Target, a bacterial DUF1801 domain-containing protein: MGVREEISKIPKLKNIGLALIDYIESLYPGIIFELKTKRWVPSENFVTFTVQHARAQNIVISLRGNPKEFLEFEELPLREGMGYGAYTECTLERANQLPALAMHVRKAYELYSEGSTRDKKHPKITEI

Starting binder, a nanobody (VHH): EVQLVESGGGLVQAGGSLRLSCVASGISASELPVAWYRQPPGNERDWVATISFRGPNYADSVKGRFTVSRDNAKNTLYLQMNSLEPEDTATYYCWDFINSIWGQGTLVTVSS

Here is the predicted structure of the unmutated complex.
């Protein structure tokens, strides 16, 4: 079972969740999602998500970066994640959260890339 | 410098059709991941559709009635809206995932 198949088990989030995965793949083409325990972890570990399709019907997102690095949006509250300021957490529950979440995923990707290498070339989304 | 400009909104009777345009400048629209949102009067922006390199996705409320497409020659994304209902009345926006920008919006009013 892949990440797209698990996201699809939440009808209200299926389409925007798939759009989020497409966006992540556009940031880093060839990225691989691997299920570790209950958490989907991409090969470039700047964002992880836990798909809760049984009762909660939501997706918990963990972002690399201190909450202070992220803009605040009313529709997508942020909270401190694990790692004592190393991670930020939020919950995807509604479709109107997707633009705010996409901005945060991009910010987390930028923070991750700065910590990984100064000279690393990433394919631009316009080059895919 | 990167801009999105929506157009094509207007007044239309229920059951009618309308095509919205989102013209990109400063960036190529071909393969650009874009979402369409709408904001009904007095309400939050609701997701309508997304088009990515894997194709389009639609909100259940518009599936079968709305279609997103690209015209690379015109650097434009379209939202074709058919079988319009009064509930579709809203200001429609396009969102650019790459540059994190909204267009300014185009108003669609569907009268019964």
């Amino acid at each position: 079972m892949g990440v797209r198949e698990e996201i699809s088990k939440i009808p209200k989030l299926k389409n925007i969740g798939l759009a989020l995965i497409d966006y992540i793949e556009s940031l880093y083409p060839g990225i691989i999602f691997e299920l570790k325990t209950k958490r989907w972890v991409p090969s470039e570990n700047f964002v992880t998500f836990t798909v809760q399709h049984a009762r909660a019907q939501n997706i918990v997102i963990s972002l690399r970066g201190n909450p202070k690095e992220f803009l605040e949006f009313e529709e997508l509250p942020l909270r401190e994640g694990m790692g004592y300021g190393a991670y930020t957490e939020c919950t995807l529950e509604r479709a109107n959260q997707l633009p705010a979440l996409a901005m945060h995923v991009r910010k987390a990707y930028e923070l991750y890339s700065e910590g990984s290498t100064r000279d690393k070339k990433h394919p631009k989304i316009t080059e895919i | 410098e990167v801009q999105l400009v929506e157009s094509g909104g207007g007044l239309v009777q229920a059951g009618g059709s309308l095509r919205l345009s989102c013209v990109a400048s400063g960036i190529s629209a071909s393969e650009l991941p874009v979402a369409w949102y709408r904001q009904p009067p007095g309400n939050e922006r609701d997701w309508v559709a997304t088009i990515s390199f894997r194709g389009p996705n639609y909100a259940d409320s518009v599936k079968g009635r709305f279609t997103v497409s690209r015209d690379n020659a015109k650097n434009t994304l379209y939202l074709q809206m058919n079988s319009l209902e009064p509930e579709d009345t809203a200001t429609y926006y396009c969102w650019d995932f790459i540059n994190s920008i909204w267009g300014q919006g185009t108003l669609v009013t569907v009268s019964s």

The site is largely helical. The nanobody's CDR2 lies along the target stretch from Asn15 to Glu25, while CDR3 and nearby framework residues cover the stretch from Ala95 to Arg106, with CDR3 also reaching target Tyr23. Numbering is sequential along each chain and follows no antibody scheme. All structures and binding effects here are computed, not measured, and may be mistaken.

Round 1 is N57T+F97Q. Predicted outcome: a large loss of affinity. Binder Asn57 in CDR2 rests against target Asn15, and Phe97 in CDR3 packs among target Tyr23, Leu98 and Ala102. The variant finds no reliable pose. A polar glutamine plausibly suits that hydrophobic patch poorly, though either mutation could be responsible.

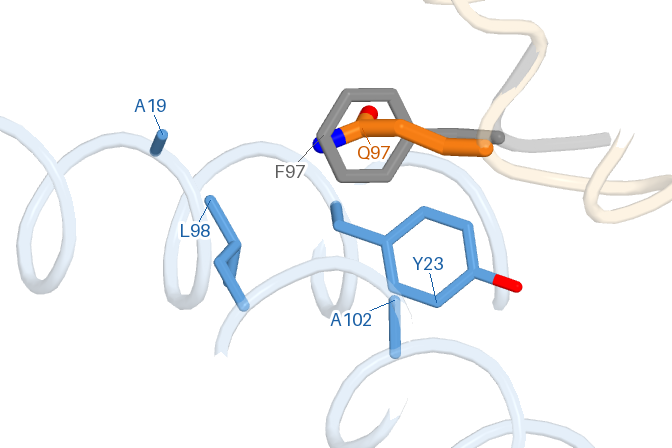
F97Q beside target Ala19, Tyr23, Leu98 and Ala102, with the old side chain gray, the new one orange and the target's residues blue. In every panel, a dashed line is a polar contact in that particular model; a bond that most other predictions lack is treated as absent in the text.

Following P33L+W95S in round 2, the binder is expected to bind much less tightly. Its Pro33 in CDR1 has no steady contact, whereas Trp95 in CDR3 covers target Pro99 and Met103. No convincing complex forms, perhaps because serine cannot replace the indole's broad nonpolar face.

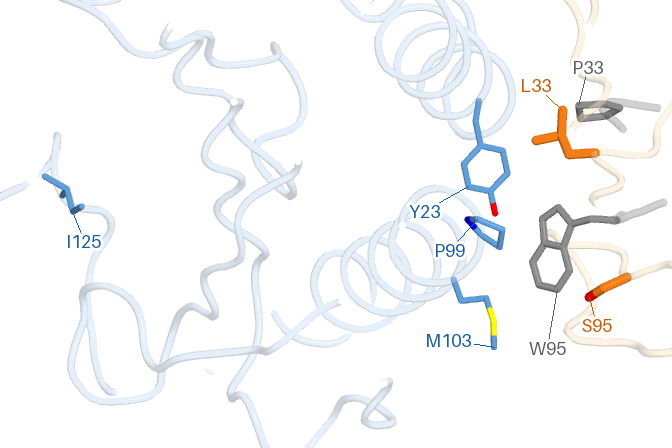
P33L+W95S with target Tyr23, Pro99, Met103 and Ile125.

When round 3 introduces E31D, predicted binding is essentially unchanged. Neither acid at this CDR1 position makes steady contact with the target, which probably explains the indifference. Binder Trp47 loses its packing on target Ala95 at no evident cost, and the starting design remains the running best.

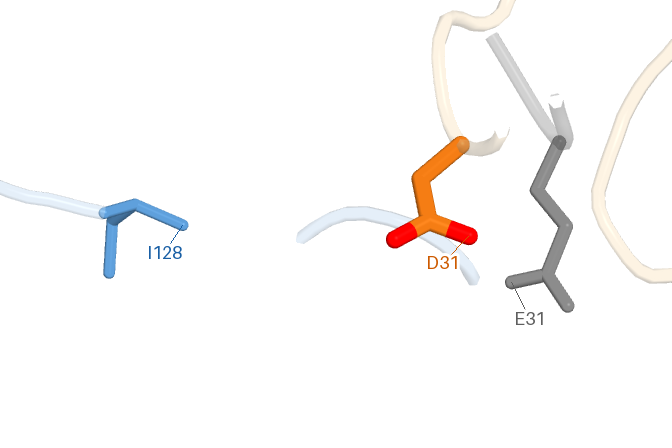
E31D with target Ile128.

Calculations for round 4 indicate that F53I+R54L strongly disfavors complex formation. In CDR2, Phe53 lies against target Asp22 and Glu25, and Arg54 forms salt bridges with both, despite the like charge of target Arg4 nearby. The variant has no dependable pose. Leucine leaves those acids without a countercharge, a likely cost that cannot be separated from losing the ring.

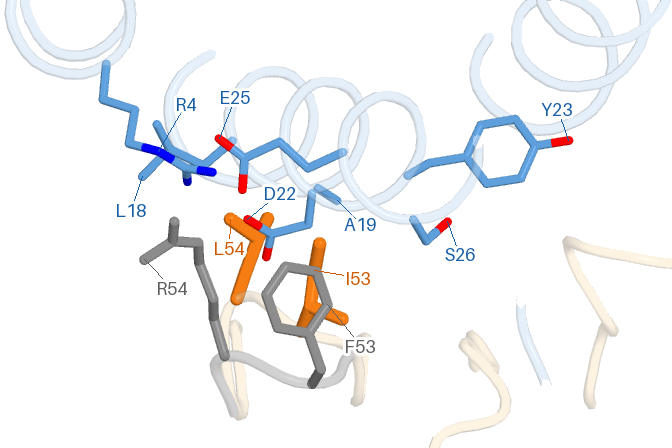
F53I+R54L laid onto the earlier design's pose, with target Arg4, Leu18, Ala19, Asp22, Tyr23, Glu25 and Ser26.

In round 5, W95F+F97Y is predicted to make the binder far inferior to the running best. Both CDR3 residues stay aromatic, yet the complex cannot be placed with confidence. A smaller ring over target Pro99 and Met103, or a hydroxyl near target Leu98 and Ala102, may be enough to spoil the fit.

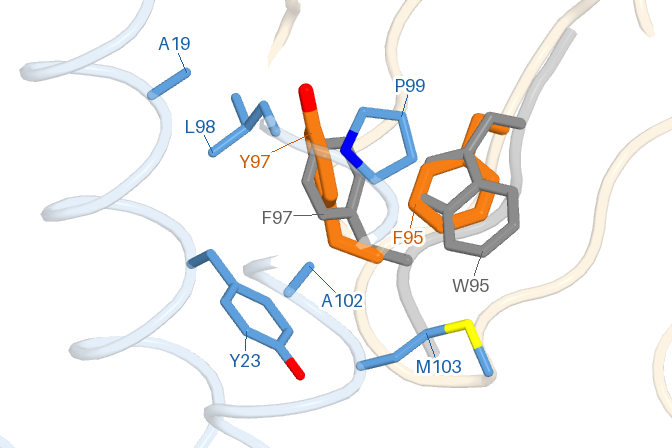
W95F+F97Y with target Ala19, Tyr23, Leu98, Pro99, Ala102 and Met103.

With P33M+N57D in round 6, modelled binding improves. Where proline made no steady contact, binder Met33 reaches target Ala19, Asp22 and Tyr23, while binder Asp57 only grazes target Asn15. The flexible methionine plausibly fills empty space along the helix, although the pairing leaves the credit uncertain. Both mutations are carried forward.

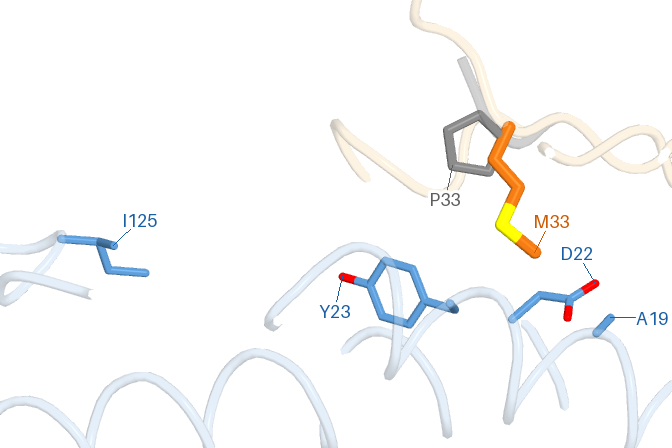
P33M with target Ala19, Asp22, Tyr23 and Ile125.

Round 7 is S52A+Y58H. Predicted outcome: a large drop in affinity. In CDR2, Ala52 still touches target Asp22 but lacks serine's hydrogen bond to it, and His58 keeps the backbone hydrogen bond that tyrosine made to target Asn15. The missing hydroxyl at 52 is the visible difference, though histidine may also contribute.

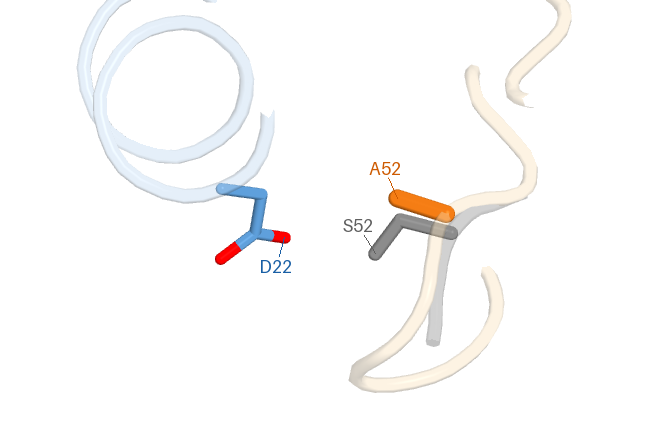
S52A with target Asp22.

Following Y58W+I98L in round 8, the binder is expected to bind less tightly. Its Trp58 retains the backbone bond to target Asn15. In CDR3, however, Leu98 loses isoleucine's backbone hydrogen bond to target Arg106 and merely brushes target Tyr23 and Ser26. The different branching may reposition the loop, but this mutation is not tested alone.

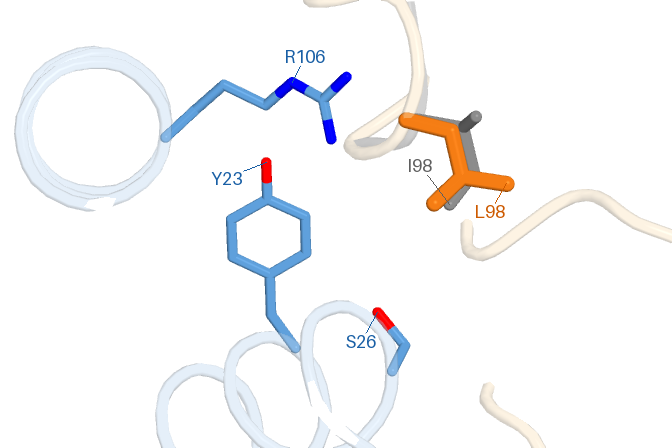
I98L with target Tyr23, Ser26 and Arg106.

When round 9 introduces M33Y, predicted binding is weakened. Binder Tyr33 keeps only target Tyr23 from methionine's contacts, and the pose shifts. Binder Trp47 gains target Asn96 and Arg54 gains target Asn15 and Leu18, but framework Tyr37 lets go of target Ala95 and Pro99, and Glu44 loses a salt bridge to target Arg94. The rigid ring seems to fit less easily than methionine.

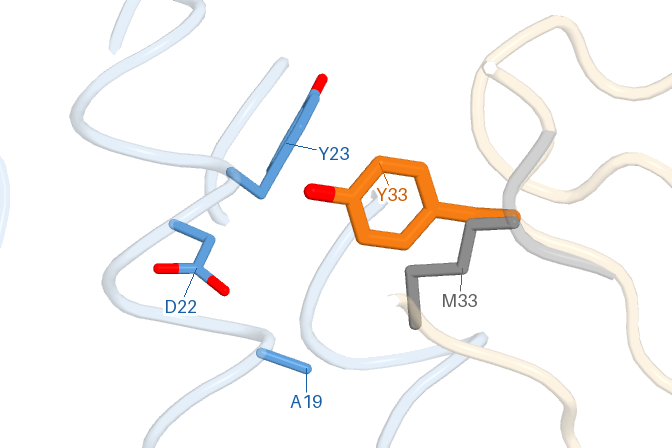
M33Y with target Ala19, Asp22 and Tyr23, the old binder laid onto the new pose.

Calculations for round 10 indicate that S52F+S100A strongly disfavors the complex. Binder Ser52 hydrogen-bonds to target Asp22, while Ser100 in CDR3 touches target Met103 and hydrogen-bonds to target Arg106. Both hydroxyls go, and no credible pose remains. Like round 7, this is consistent with position 52 favoring a small polar residue in this pose.

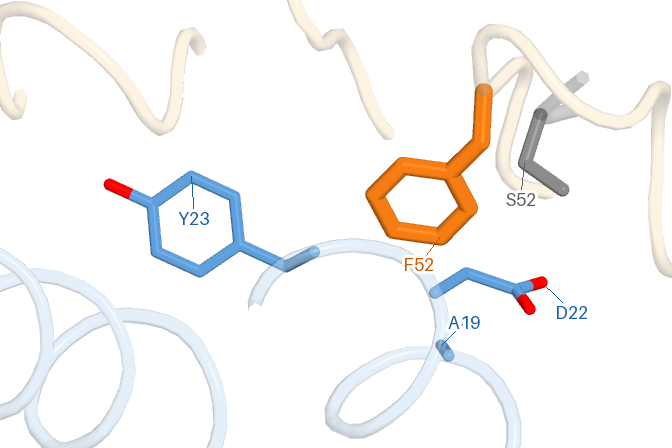
S52F with target Ala19, Asp22 and Tyr23.

In round 11, W95R+F97Y is predicted to leave the binder far below the running best, without a trustworthy pose. Arginine puts a charge where the indole covered target Pro99 and Met103, and tyrosine again adds a hydroxyl near target Leu98 and Ala102. Since round 5 shares F97Y, neither result isolates position 95.

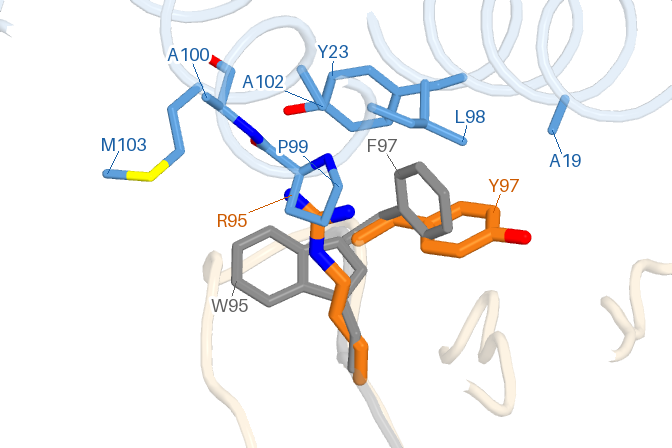
W95R+F97Y laid onto the earlier design's pose, with target Ala19, Tyr23, Leu98, Pro99, Ala100, Ala102 and Met103.

With S100D in round 12, modelled binding improves. Binder Asp100 stays on target Met103 but gives up serine's hydrogen bond to target Arg106, and the pose shifts. Binder Ala35 now meets target Pro99, Trp47 meets target Asn96, and Tyr37 trades its bond to the backbone of target Ala95 for one to Glu75. Binder Met33 leaves target Ala19 and Asp22. No salt bridge to Arg106 appears, so the gain may come from the new seating or from longer-range attraction. S100D joins the running best.

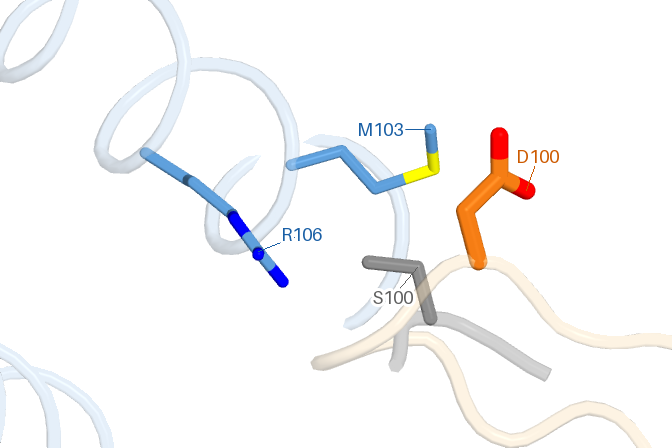
S100D with target Met103 and Arg106.

Round 13 is R54K+G55N. Predicted outcome: a large loss of affinity. Binder Arg54 now lies across target Asn15, Leu18 and Ala19 while pairing with Asp22. Lysine keeps the salt bridge and Leu18 but loses the other packing, and binder Asn55 skims target Asn15 where glycine made no steady contact. Charge alone may be insufficient at 54, or CDR2 may need glycine's flexibility.

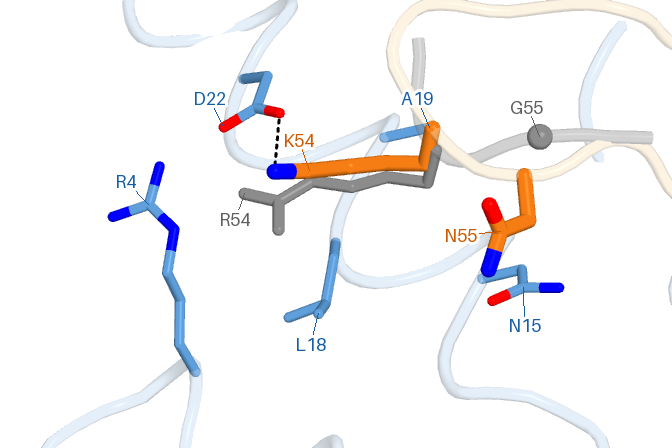
R54K+G55N with target Arg4, Asn15, Leu18, Ala19 and Asp22.

Following F53Y+G55N in round 14, the binder is expected to bind less tightly. Its Tyr53 packs against target Asp22, which phenylalanine now hardly reaches, but Asn55 again only skims target Asn15, and binder Arg54 loses its contact there. G55N is common to both rounds, suggesting that a side chain at 55 disturbs the loop.

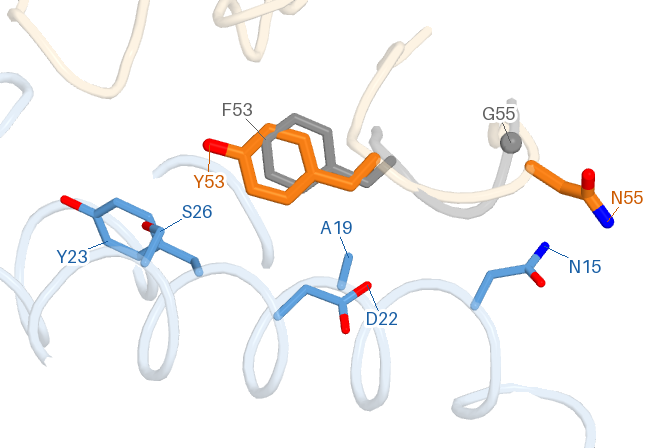
F53Y+G55N with target Asn15, Ala19, Asp22, Tyr23 and Ser26.

When round 15 introduces F53Y+P56T, predicted binding is improved. Binder Tyr53 spreads over target Ala19, Asp22 and Tyr23. Its neighbor Thr56 makes a backbone hydrogen bond to target Asn15, which proline scarcely touched, though binder Ala35 leaves target Pro99. Replacing proline frees a backbone amide and may let CDR2 settle closer. The contrast with round 14 shows that the mutation accompanying F53Y matters, without establishing what tyrosine contributes alone. Both mutations are kept.

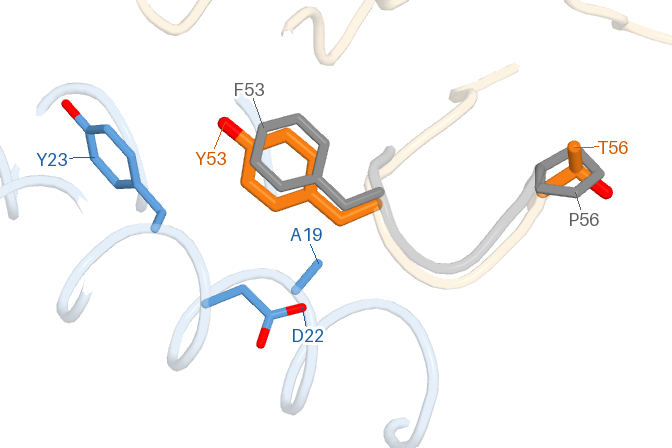
F53Y+P56T with target Ala19, Asp22 and Tyr23.

Calculations for round 16 indicate that F97W strongly disfavors complex formation. Binder Phe97 sits against target Leu98, Pro99 and Ala102, and tryptophan there leaves no reliable pose. Taken with the glutamine and tyrosine variants, this single mutation suggests a snug nonpolar pocket that tolerates neither extra bulk nor polarity.

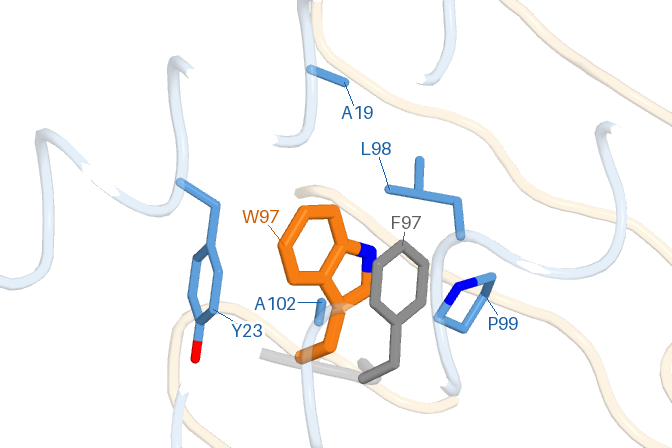
F97W with target Ala19, Tyr23, Leu98, Pro99 and Ala102.

In round 17, R54T+D100W is predicted to make the binder far inferior to the running best. Binder Thr54 keeps target Leu18 and Ala19 and hydrogen-bonds to the backbone of Asn15, but the salt bridge to Asp22 is gone. Binder Trp100 adds target Phe73 to its Met103 contact, while binder Trp95 loses Phe73. The new ring apparently just takes over an existing contact, and both charges are lost.

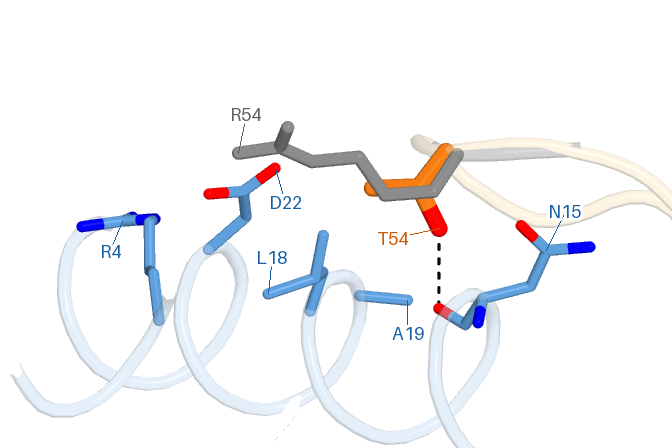
R54T with target Arg4, Asn15, Leu18, Ala19 and Asp22.

With G55L+N99W in round 18, modelled binding suffers greatly. Binder Gly55 and CDR3's Asn99 make only glancing contact with target Asn15 and Arg106, respectively, yet enlarging both leaves no convincing pose. The contacts explain little, though crowding or the loss of glycine's backbone freedom is plausible.

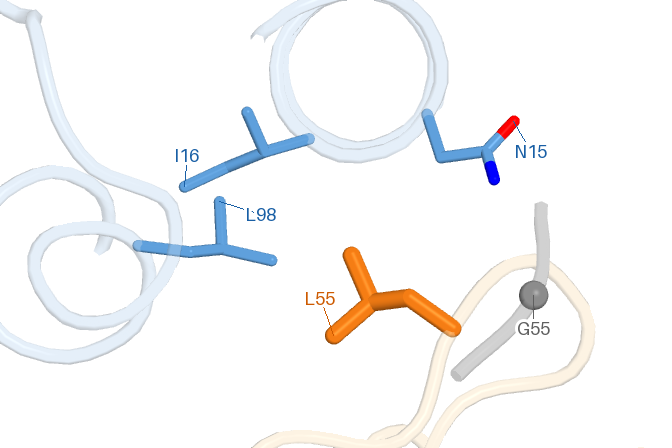
G55L with target Asn15, Ile16 and Leu98.

Round 19 is I98R. Predicted outcome: a large fall in affinity. Like isoleucine, binder Arg98 packs against target Tyr23 and keeps the backbone hydrogen bond to target Arg106, so the contacts do not explain the result. Repulsion from Arg106 is possible, and the leucine variant hints that isoleucine's shape matters too.

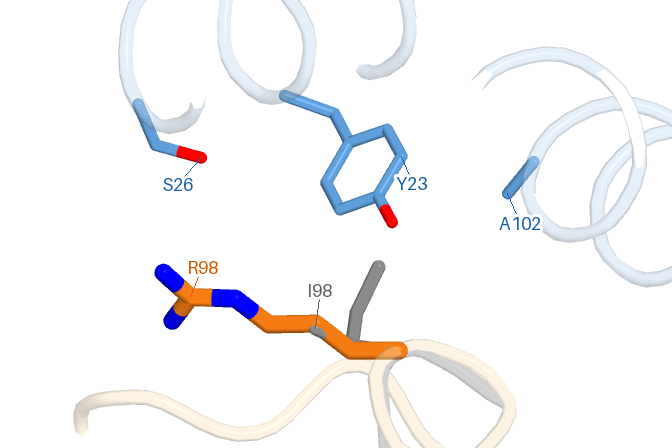
I98R with target Tyr23, Ser26 and Ala102.

The best design overall is that of round 15, carrying P33M+F53Y+P56T+N57D+S100D. It is predicted to bind far better than the start, with a confidently modelled interface.

Final binder: EVQLVESGGGLVQAGGSLRLSCVASGISASELMVAWYRQPPGNERDWVATISYRGTDYADSVKGRFTVSRDNAKNTLYLQMNSLEPEDTATYYCWDFINDIWGQGTLVTVSS

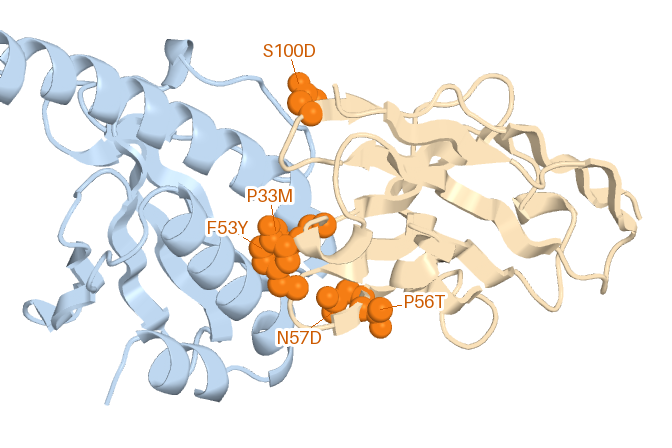
The whole final complex, with the target pale blue, the binder pale orange and the side chains that differ from the start as orange spheres.

The predictions favor a binder that grips this target in two places. On the nonpolar surface, CDR3 keeps Phe97 against target Leu98, Pro99 and Ala102, and Trp95 over target Phe73, Pro99 and Met103. Binder Ile98 meets target Tyr23 and bonds through its backbone to Arg106, while aspartate is preferred to serine at binder position 100, beside target Met103. On the helix carrying target Asp22, CDR2 supplies Arg54 for both a salt bridge and packing, aromatic Tyr53 over target Ala19 and Tyr23, and Thr56 for a backbone bond to target Asn15. Binder Trp47 and Asp57 close the edge at target Ala95.

The predictions also favor keeping binder Gly55, Ser52 and Met33, although none is a firm contact in the final pose. They argue most directly against tryptophan at binder position 97, arginine at 98 and tyrosine at 33. Replacing binder Trp95, Arg54, Gly55 or Ser52 also looks risky, but that evidence comes entirely from paired mutations.